# Mutating an antibody Fv against a Bacillota cytoplasmic protein

The target is a cytoplasmic protein from Bacillota: MMEYIKAHKYSSNHRNQLLRDKKCGCFYCLKIFSPKEIVDWVEDIGGTGICPYCGTDSIISESSGYQITKEFLIEMKNYWFNKNNNE

The starting Fv, with heavy (HC) and light (LC) chains each numbered sequentially: VH: QVQLVESGPEMRKPGESLKISCKTSGYTFTFFWIAWVRQLPGKGLQWMGIIDPEDGDTRYHPSVQGHVTMSTDSSLTTAYLQWSSLKASDTGIYYCARVIRSSSGELKITSWGQGTLVTVSS VL: DIQLTQSPDSLAVSLGERATINCKSSQSLLQPDLEVNLLAWYQHKSGQPPKLLFFWASQRASGVSDRFSGSGSGTDFTLTIDNLQAEDVALYYCQHSDSKPINFGQGTKLEIK

Folding the sequences together gives this model.
């Protein structure tokens, strides 16, 4: 399983991770930003951050163990949004 | 805080037109889809469809295709549901809902309006 | 299109007992890359908007009592309410959460016996 597929599980139920991390990125709009900018949440038990720049639930942060780079976010976008949004 | 405030109760006769509204606040309107869900008397919840306020892309459930029109006004941060010709079978409660674009491929409802009662009777 | 059939249509259960509601899907709801099932459960009380109980079949929404549990996989799903309380009287719906035409199950009315 490719790393950009495995990384998806780190994009939800991650309020505690986001509150402690300094850097996160959105794999829909490709912005890299501080988790402090997150003001809207899906209220699941763990809290899922909503991207302040595009409104998707597509935020991954450095606590995932993956590098938060434009290149990695593009790989995630291509798999999760371009593949799923062909229709 | 995110709010969806629907217009008040409506009473109409069959054949009349109606436009109900869902005024949103507390978030960037064009970032989220708006869905409409209804409950008809003696029946369960029914998904009616969804609209993307950014480009107007609208997807109707087959059960209401051709019978209702969904629209938005981004300057008013408001979504609309309208009928050109109501039927008695349209009597029910109509909810608007804010929907997130999910990377999982699902549609996630994050907030609901309070519901609008629409009564259609002779 | 994915159709959801709930059983039973109505259910009467004594206070403190267990209520069980089943939902059957016409197609598998498993998302293979995430290994989650794209099914949600809602509680709907008169005069209120629907309340999300579970998504991904078994993941609890915020503010939902631990007396509720969701389970199942593929095409067969179950909502269980333990230690039934008076405030649990409601209509209950399963919903598939795929981005195609969304359908709710027909609903199950839960009453106190």
């Amino acid at each position: 399983m490719m790393e950009y597929i495995k990384a998806h599980k780190y994009s939800s139920n991650h309020r505690n991770q986001l509150l402690r991390d300094k850097k996160c990125g959105c794999f829909y709009c490709l912005k890299i930003f501080s988790p402090k900018e997150i003001v809207d949440w899906v209220e699941d038990i763990g809290g899922t951050g909503i991207c302040p720049y595009c409104g998707t639930d597509s935020i991954i942060s450095e606590s995932s163990g993956y590098q938060i780079t434009k290149e990695f976010l593009i790989e995630m976008k291509n798999y999760w949004f371009n593949k799923n949004n062909n229709e | 805080q995110v709010q969806l405030v629907e217009s008040g109760p409506e009473m109409r006769k069959p054949g009349e037109s109606l436009k109900i509204s869902c005024k949103t606040s507390g978030y960037t309107f064009t970032f989220f889809w708006i869905a409409w869900v209804r409950q008809l008397p003696g029946k369960g919840l029914q998904w009616m469809g969804i609209i993307d306020p950014e480009d107007g892309d609208t997807r109707y459930h087959p059960s209401v295709q051709g019978h209702v029109t969904m629209s938005t006004d981004s300057s008013l941060t408001t979504a609309y549901l309208q009928w050109s010709s109501l039927k008695a079978s349209d009597t029910g409660i109509y909810y608007c809902a804010r929907v997130i674009r999910s990377s999982s491929g699902e549609l996630k409802i994050t907030s609901w309006g309070q519901g609008t009662l629409v009564t259609v009777s002779s | 299109d994915i159709q959801l059939t709930q059983s039973p249509d109505s259910l009467a259960v004594s206070l403190g007992e267990r209520a069980t509601i089943n939902c059957k899907s016409s197609q598998s709801l498993l998302q293979p890359d995430l290994e989650v099932n794209l099914l949600a459960w809602y509680q709907h009380k008169s005069g209120q908007p629907p309340k999300l109980l579970f998504f991904w079949a078994s993941q609890r929404a915020s503010g939902v009592s631990d007396r509720f549990s969701g389970s199942g996989s593929g095409t067969d799903f179950t909502l269980t309410i333990d230690n039934l309380q008076a405030e649990d009287v409601a209509l209950y719906y399963c919903q598939h959460s795929d981005s195609k035409p969304i359908n709710f199950g027909q609903g199950t009315k839960l009453e106190i016996k």

All structures and binding changes here are computational predictions, not measurements.

## The base of CDR-H3 and the neighbouring light chain

Round 1 makes HC T110D, at a CDR-H3 threonine with no lasting target contact. The mutation is predicted to boost affinity, and this design becomes the current lead. The aspartate lies against target V42 and E43 and hydrogen-bonds to the E43 backbone. HC V2 also reaches E43, and HC T28 bonds to target D40 as HC R98 gives up its salt bridge there. The gain probably reflects this wider reseating.

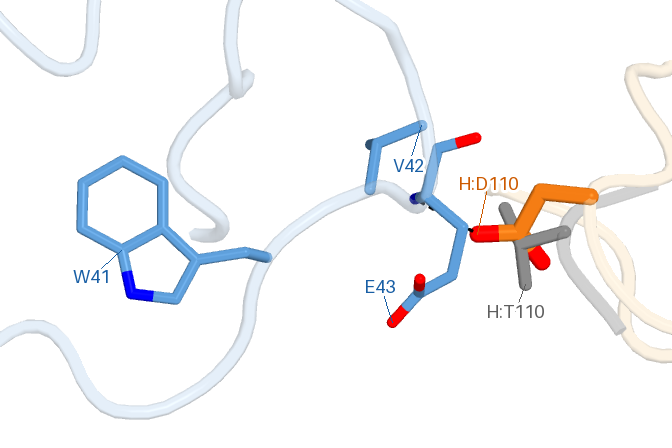
HC T110D near target W41, V42 and E43, with the old binder overlaid on the new pose, the old side chain gray, the new orange and the target blue. The close-ups each come from a single predicted structure, whose polar contacts are dashed; the text counts only contacts that most of the models share.

Round 2 tries LC A61P in CDR-L2, where alanine grazes target I45. The computed outcome is a loss of binding. Proline grazes I45 too, but HC V2 leaves target E43 and HC D110 leaves target V42, suggesting an indirect effect on the pose.

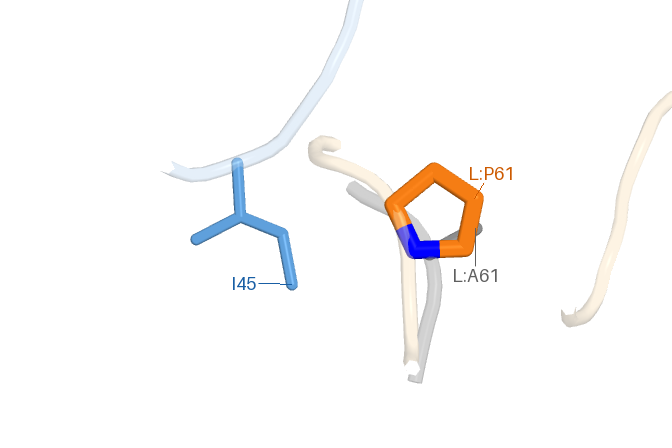
LC A61P beside target I45.

Round 3, HC D110A, removes the carboxylate lying against target V42 and E43. On this prediction, binding would be far weaker. Alanine holds no contact, and the HC V2 and T28 interactions vanish, largely undoing the first round's rearrangement.

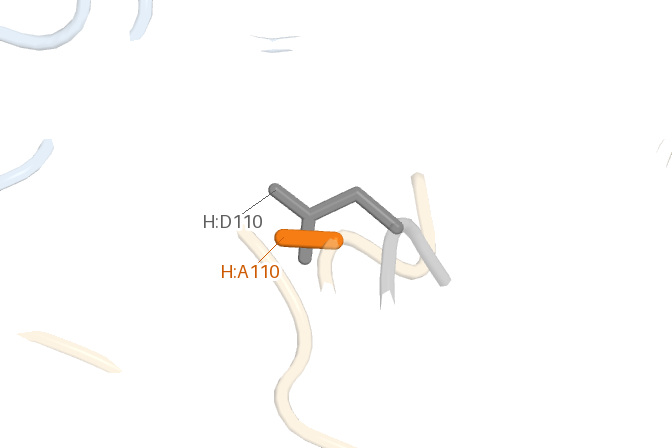
HC D110A, with the old binder overlaid on the new pose.

Round 4, HC D110E, lengthens the same side chain by one carbon. This is expected to reduce affinity sharply. Glutamate keeps the local contacts, yet HC V2 and T28 again disengage and HC R98 returns to target D40. Charge alone seems insufficient: the shorter aspartate probably sets the spacing.

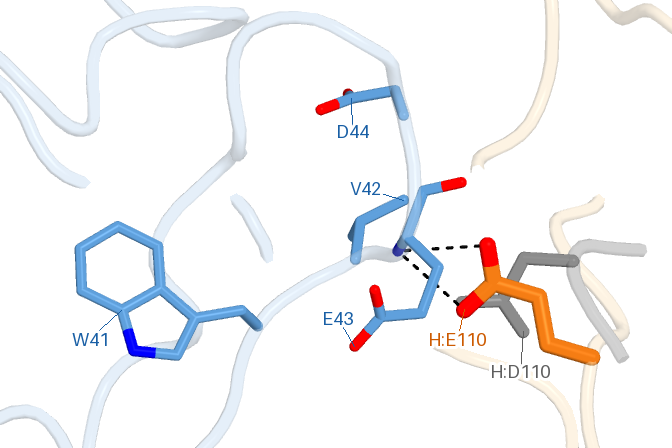
HC D110E with target W41, V42, E43 and D44.

Round 5 makes HC R98K, at a CDR-H3 arginine now bonded to the target W41 backbone. The modelled result is a large loss. Lysine finds no stable partner, and HC V2 and T28 let go. Its amine presumably cannot reproduce the guanidinium's hydrogen-bonding geometry.

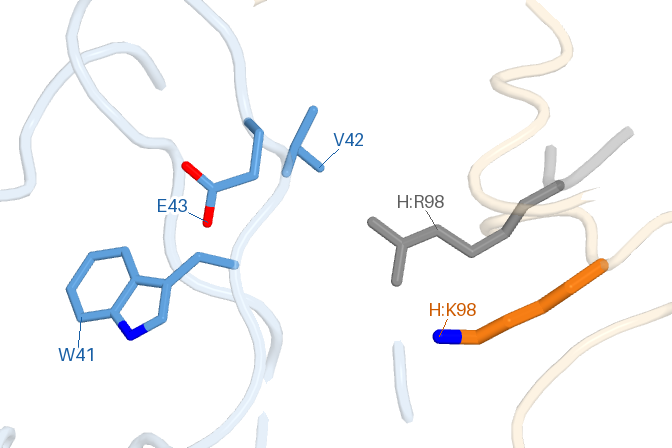
HC R98K near target W41, V42 and E43.

## CDR-H1 and the rim of the interface

Round 6 adds LC L38F to the current lead, which still carries only HC T110D; this CDR-L1 leucine has no persistent target contact. Predicted binding is stronger, and the mutation stays. Phenylalanine makes no contact either, but HC S103 gains target S58 while losing a backbone hydrogen bond to target H8. The ring may act through packing within the antibody.

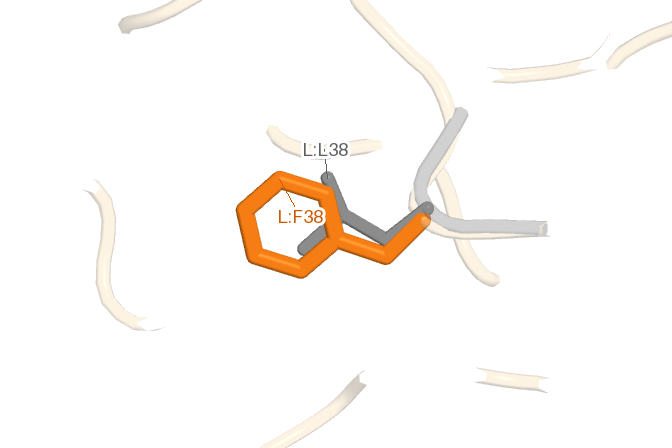
LC L38F, with no target residue close enough to draw.

Round 7 is HC S111N, at a CDR-H3 serine that brushes target E43. It is predicted to leave affinity about the same and is not kept. Asparagine hydrogen-bonds to E43, perhaps gaining no more than it costs to displace water.

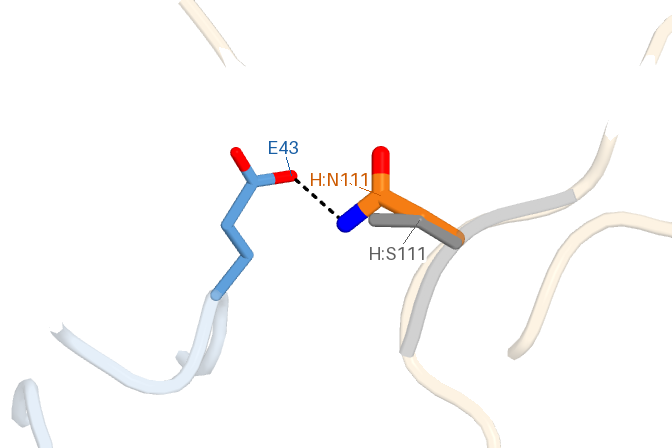
HC S111N beside target E43.

Round 8, HC F31N, replaces a CDR-H1 ring resting on target P52, C54 and G55. The computed outcome is essentially no change, so phenylalanine stays. Asparagine retains G55 and bonds to target D40, apparently trading nonpolar contact for a comparable polar one.

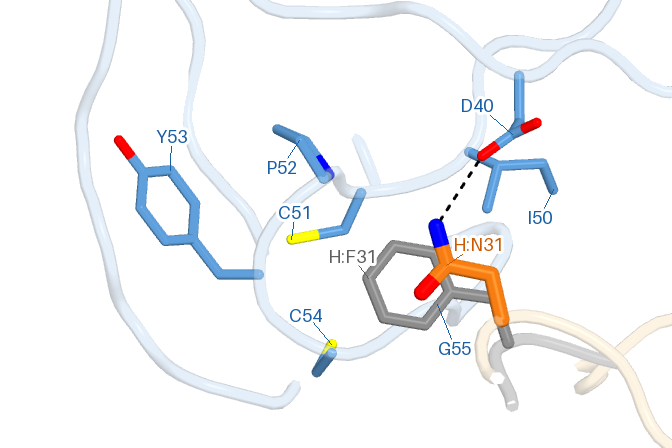
HC F31N with target D40 and the loop from I50 to G55.

Round 9 combines HC W33R + LC A61P; the CDR-H1 tryptophan has no regular target partner, and the alanine skims target I45. On this prediction, the pair would strengthen binding, and both join the current lead. Arginine stays off the target, proline grazes target D44, LC F55 gains target I45, and HC D110 loses target E43. These contacts explain little. Proline alone was unfavourable on an earlier lead and arginine is never tested alone, so neither can take the credit.

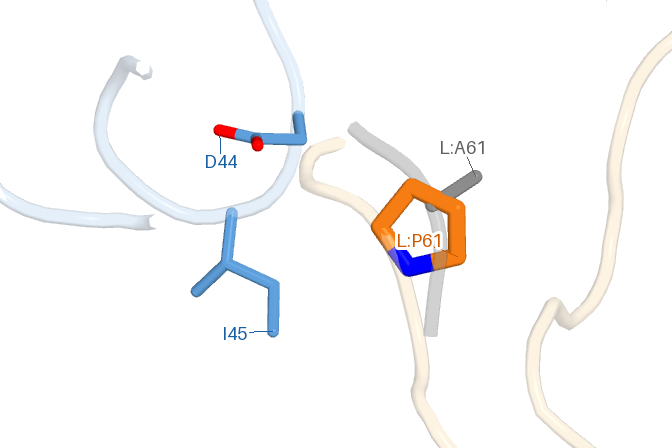
LC A61P near target D44 and I45.

Round 10 tries HC T28V, where the CDR-H1 threonine bonds to target D40 through both side chain and backbone. This is expected to reduce affinity. Valine, similar in size but lacking the hydroxyl, loses D40, while HC R98 switches from target W41 to D40 and HC D110 leaves target V42. A nonpolar group probably suits this acidic neighbourhood poorly.

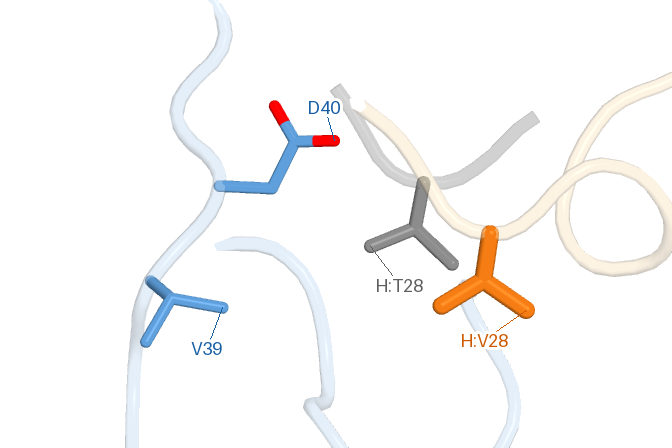
HC T28V near target V39 and D40.

Round 11 pairs LC R60I + LC S99D, in CDR-L2 and CDR-L3, where the old residues just reach target I45 and N86 respectively. The modelled outcome is a loss. Isoleucine still skims I45, while aspartate has no settled contact. Both mutations make the binder more negative, which may be unwelcome near acidic target loops, but their effects cannot be separated.

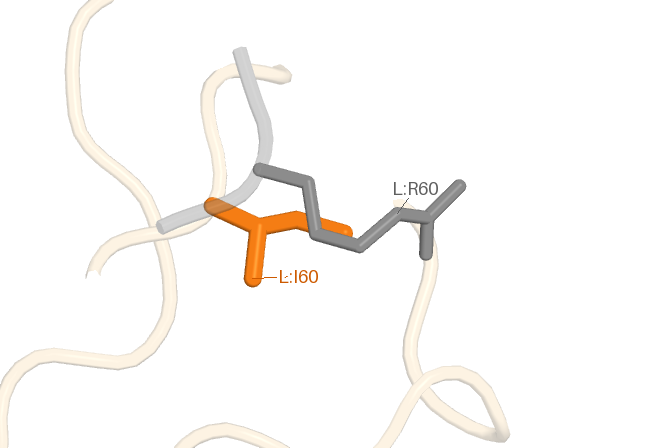
LC R60I, with no target residue close enough to draw.

Round 12, LC E35S, shortens a CDR-L1 glutamate in glancing contact with target M1. Predicted binding is weaker. Serine loses that contact, which seems too marginal to explain the result.

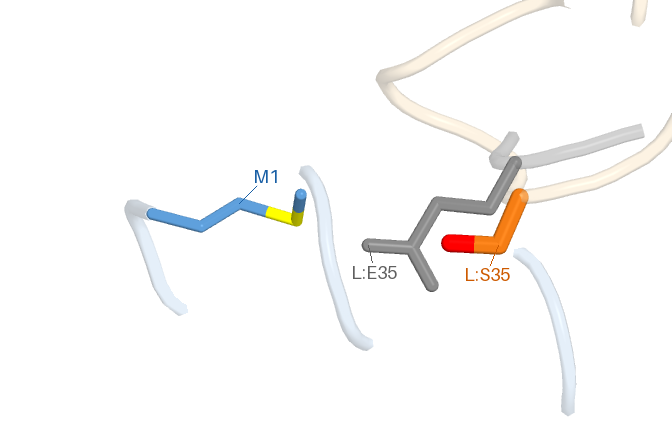
LC E35S beside target M1.

## The CDR-H3 tip and its flanking loops

Round 13 makes HC R101F + LC D33I. The CDR-H3 arginine rests on target G55 and pairs backbone to backbone with target D57; the CDR-L1 aspartate meets target I5, Y79 and W80, hydrogen-bonding to Y79. Together the mutations are predicted to reduce affinity. Phenylalanine only brushes D57, and isoleucine keeps just W80. Lost hydrogen bonding at either site could be responsible.

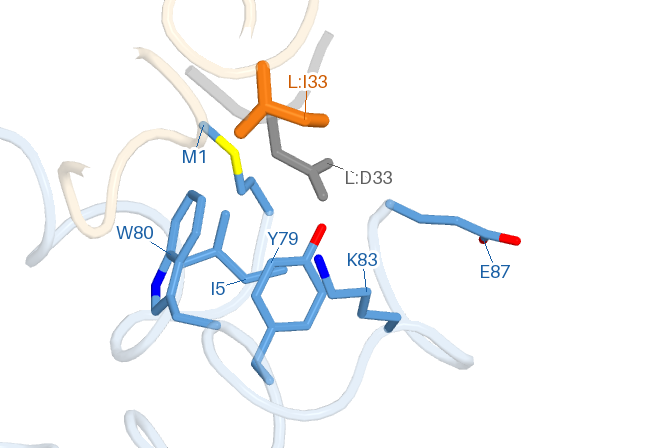
LC D33I among target residues including I5, Y79 and W80.

Round 14 tests HC F31N + HC R101P, replacing the ring that now covers target P52 through G55 and the arginine whose backbone meets target D57. The computed outcome is a large loss. No reliable pose emerges, so new contacts cannot be read. Asparagine was tolerated on an earlier lead, which casts suspicion on proline, with its rigid ring and missing backbone NH, though it is not tested alone.

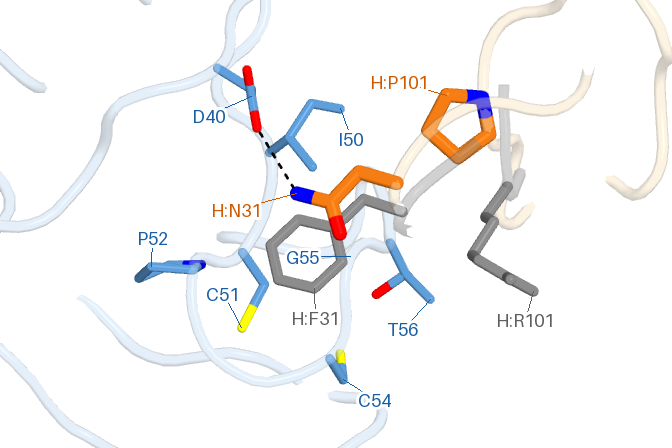
HC F31N + HC R101P with target residues including D40, P52, C54 and G55.

Round 15, HC S103P, changes a CDR-H3 serine that bonds to target H8 and D57 through hydroxyl and backbone while nestling against target F27, S58 and F81. On this prediction, binding would be far weaker. Proline retains only F81. With neither a hydroxyl nor an amide hydrogen, it probably cannot satisfy this site's polar groups.

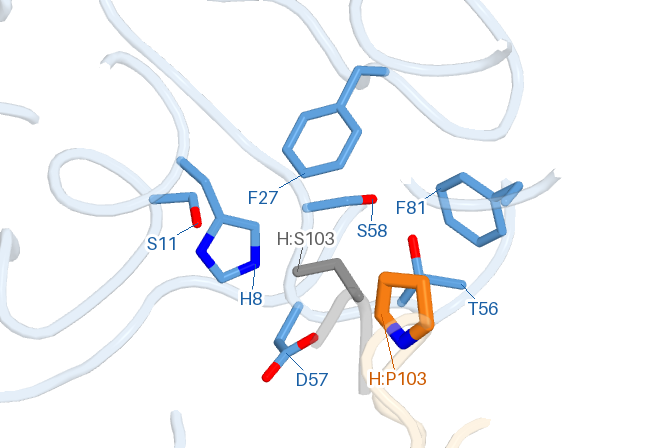
HC S103P among target residues including H8, F27, D57, S58 and F81.

Round 16, HC T28R, revisits the threonine bonded to target D40. Affinity is expected to stay about the same, and threonine is retained. Arginine only skirts target D40 and P52, while HC R101 gains target T56 and LC S62 forms a backbone bond with target D44. The threonine's bonds therefore seem replaceable, perhaps offset by these contacts or by a positive charge near D40, which valine could not offer.

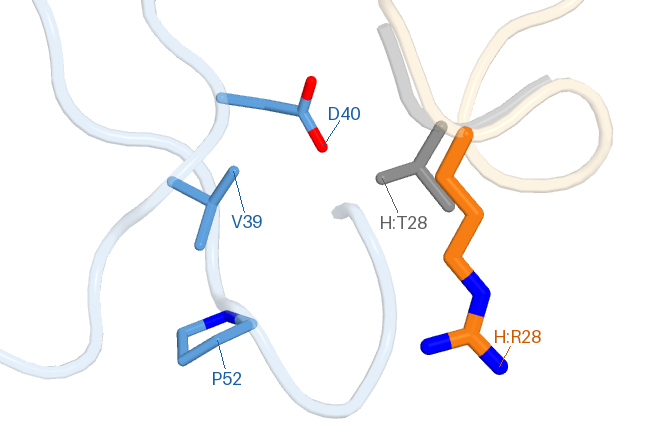
HC T28R near target V39, D40 and P52.

Round 17 combines HC F32L + HC S103P; the CDR-H1 ring lies against target D40 and I50, and the serine bridges target H8 and D57. The modelled outcome is a large loss. The pose is too uncertain to assign contacts. Proline alone produced a large predicted drop, so leucine's effect remains unknown.

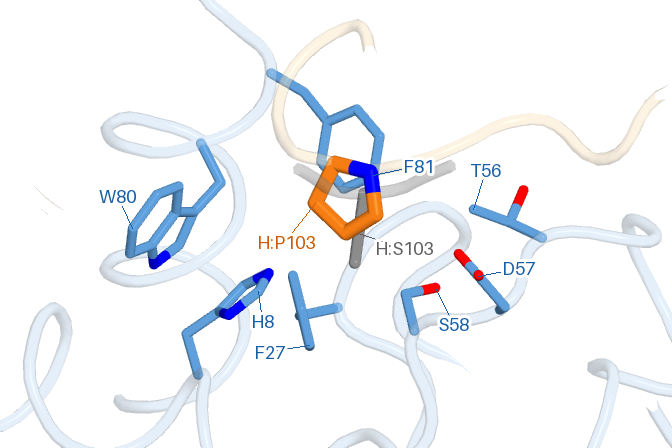
HC S103P with target residues including H8, D57, W80 and F81.

## The interface as a whole

The best design comes from round 9, carries HC T110D + HC W33R + LC L38F + LC A61P, and is predicted to bind far better than the start, with a confidently modelled interface: VH: QVQLVESGPEMRKPGESLKISCKTSGYTFTFFRIAWVRQLPGKGLQWMGIIDPEDGDTRYHPSVQGHVTMSTDSSLTTAYLQWSSLKASDTGIYYCARVIRSSSGELKIDSWGQGTLVTVSS VL: DIQLTQSPDSLAVSLGERATINCKSSQSLLQPDLEVNFLAWYQHKSGQPPKLLFFWASQRPSGVSDRFSGSGSGTDFTLTIDNLQAEDVALYYCQHSDSKPINFGQGTKLEIK

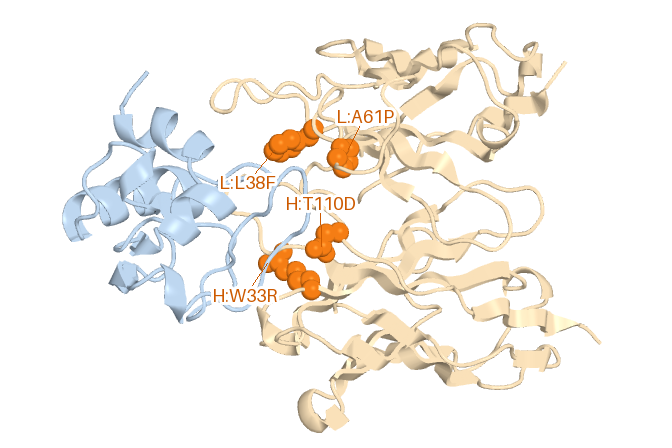
The final complex, with the target pale blue, the binder pale orange and side chains that differ from the start as orange spheres.

The predictions favour a small hydrogen-bonding residue, serine, at HC 103, between target H8 and D57. Along the target loop from D40 to E43, they favour aspartate at HC 110 and arginine at HC 98, where even substitutes of the same charge fare badly. HC 28 accepts threonine or arginine near target D40, but not valine, and HC 31 accepts either an aromatic ring or a hydrogen-bonding amide.

The modelled interface also rests on HC F32 against target I50, the HC R101 backbone against target D57, and LC D33 and L34 against the target helices, though none of these is tested singly. Around the edges, the predictions prefer phenylalanine at LC 38, glutamate at LC 35, and HC R33 together with LC P61. They argue against proline in the CDR-H3 tip and against trading hydrogen-bonding side chains for hydrophobic ones.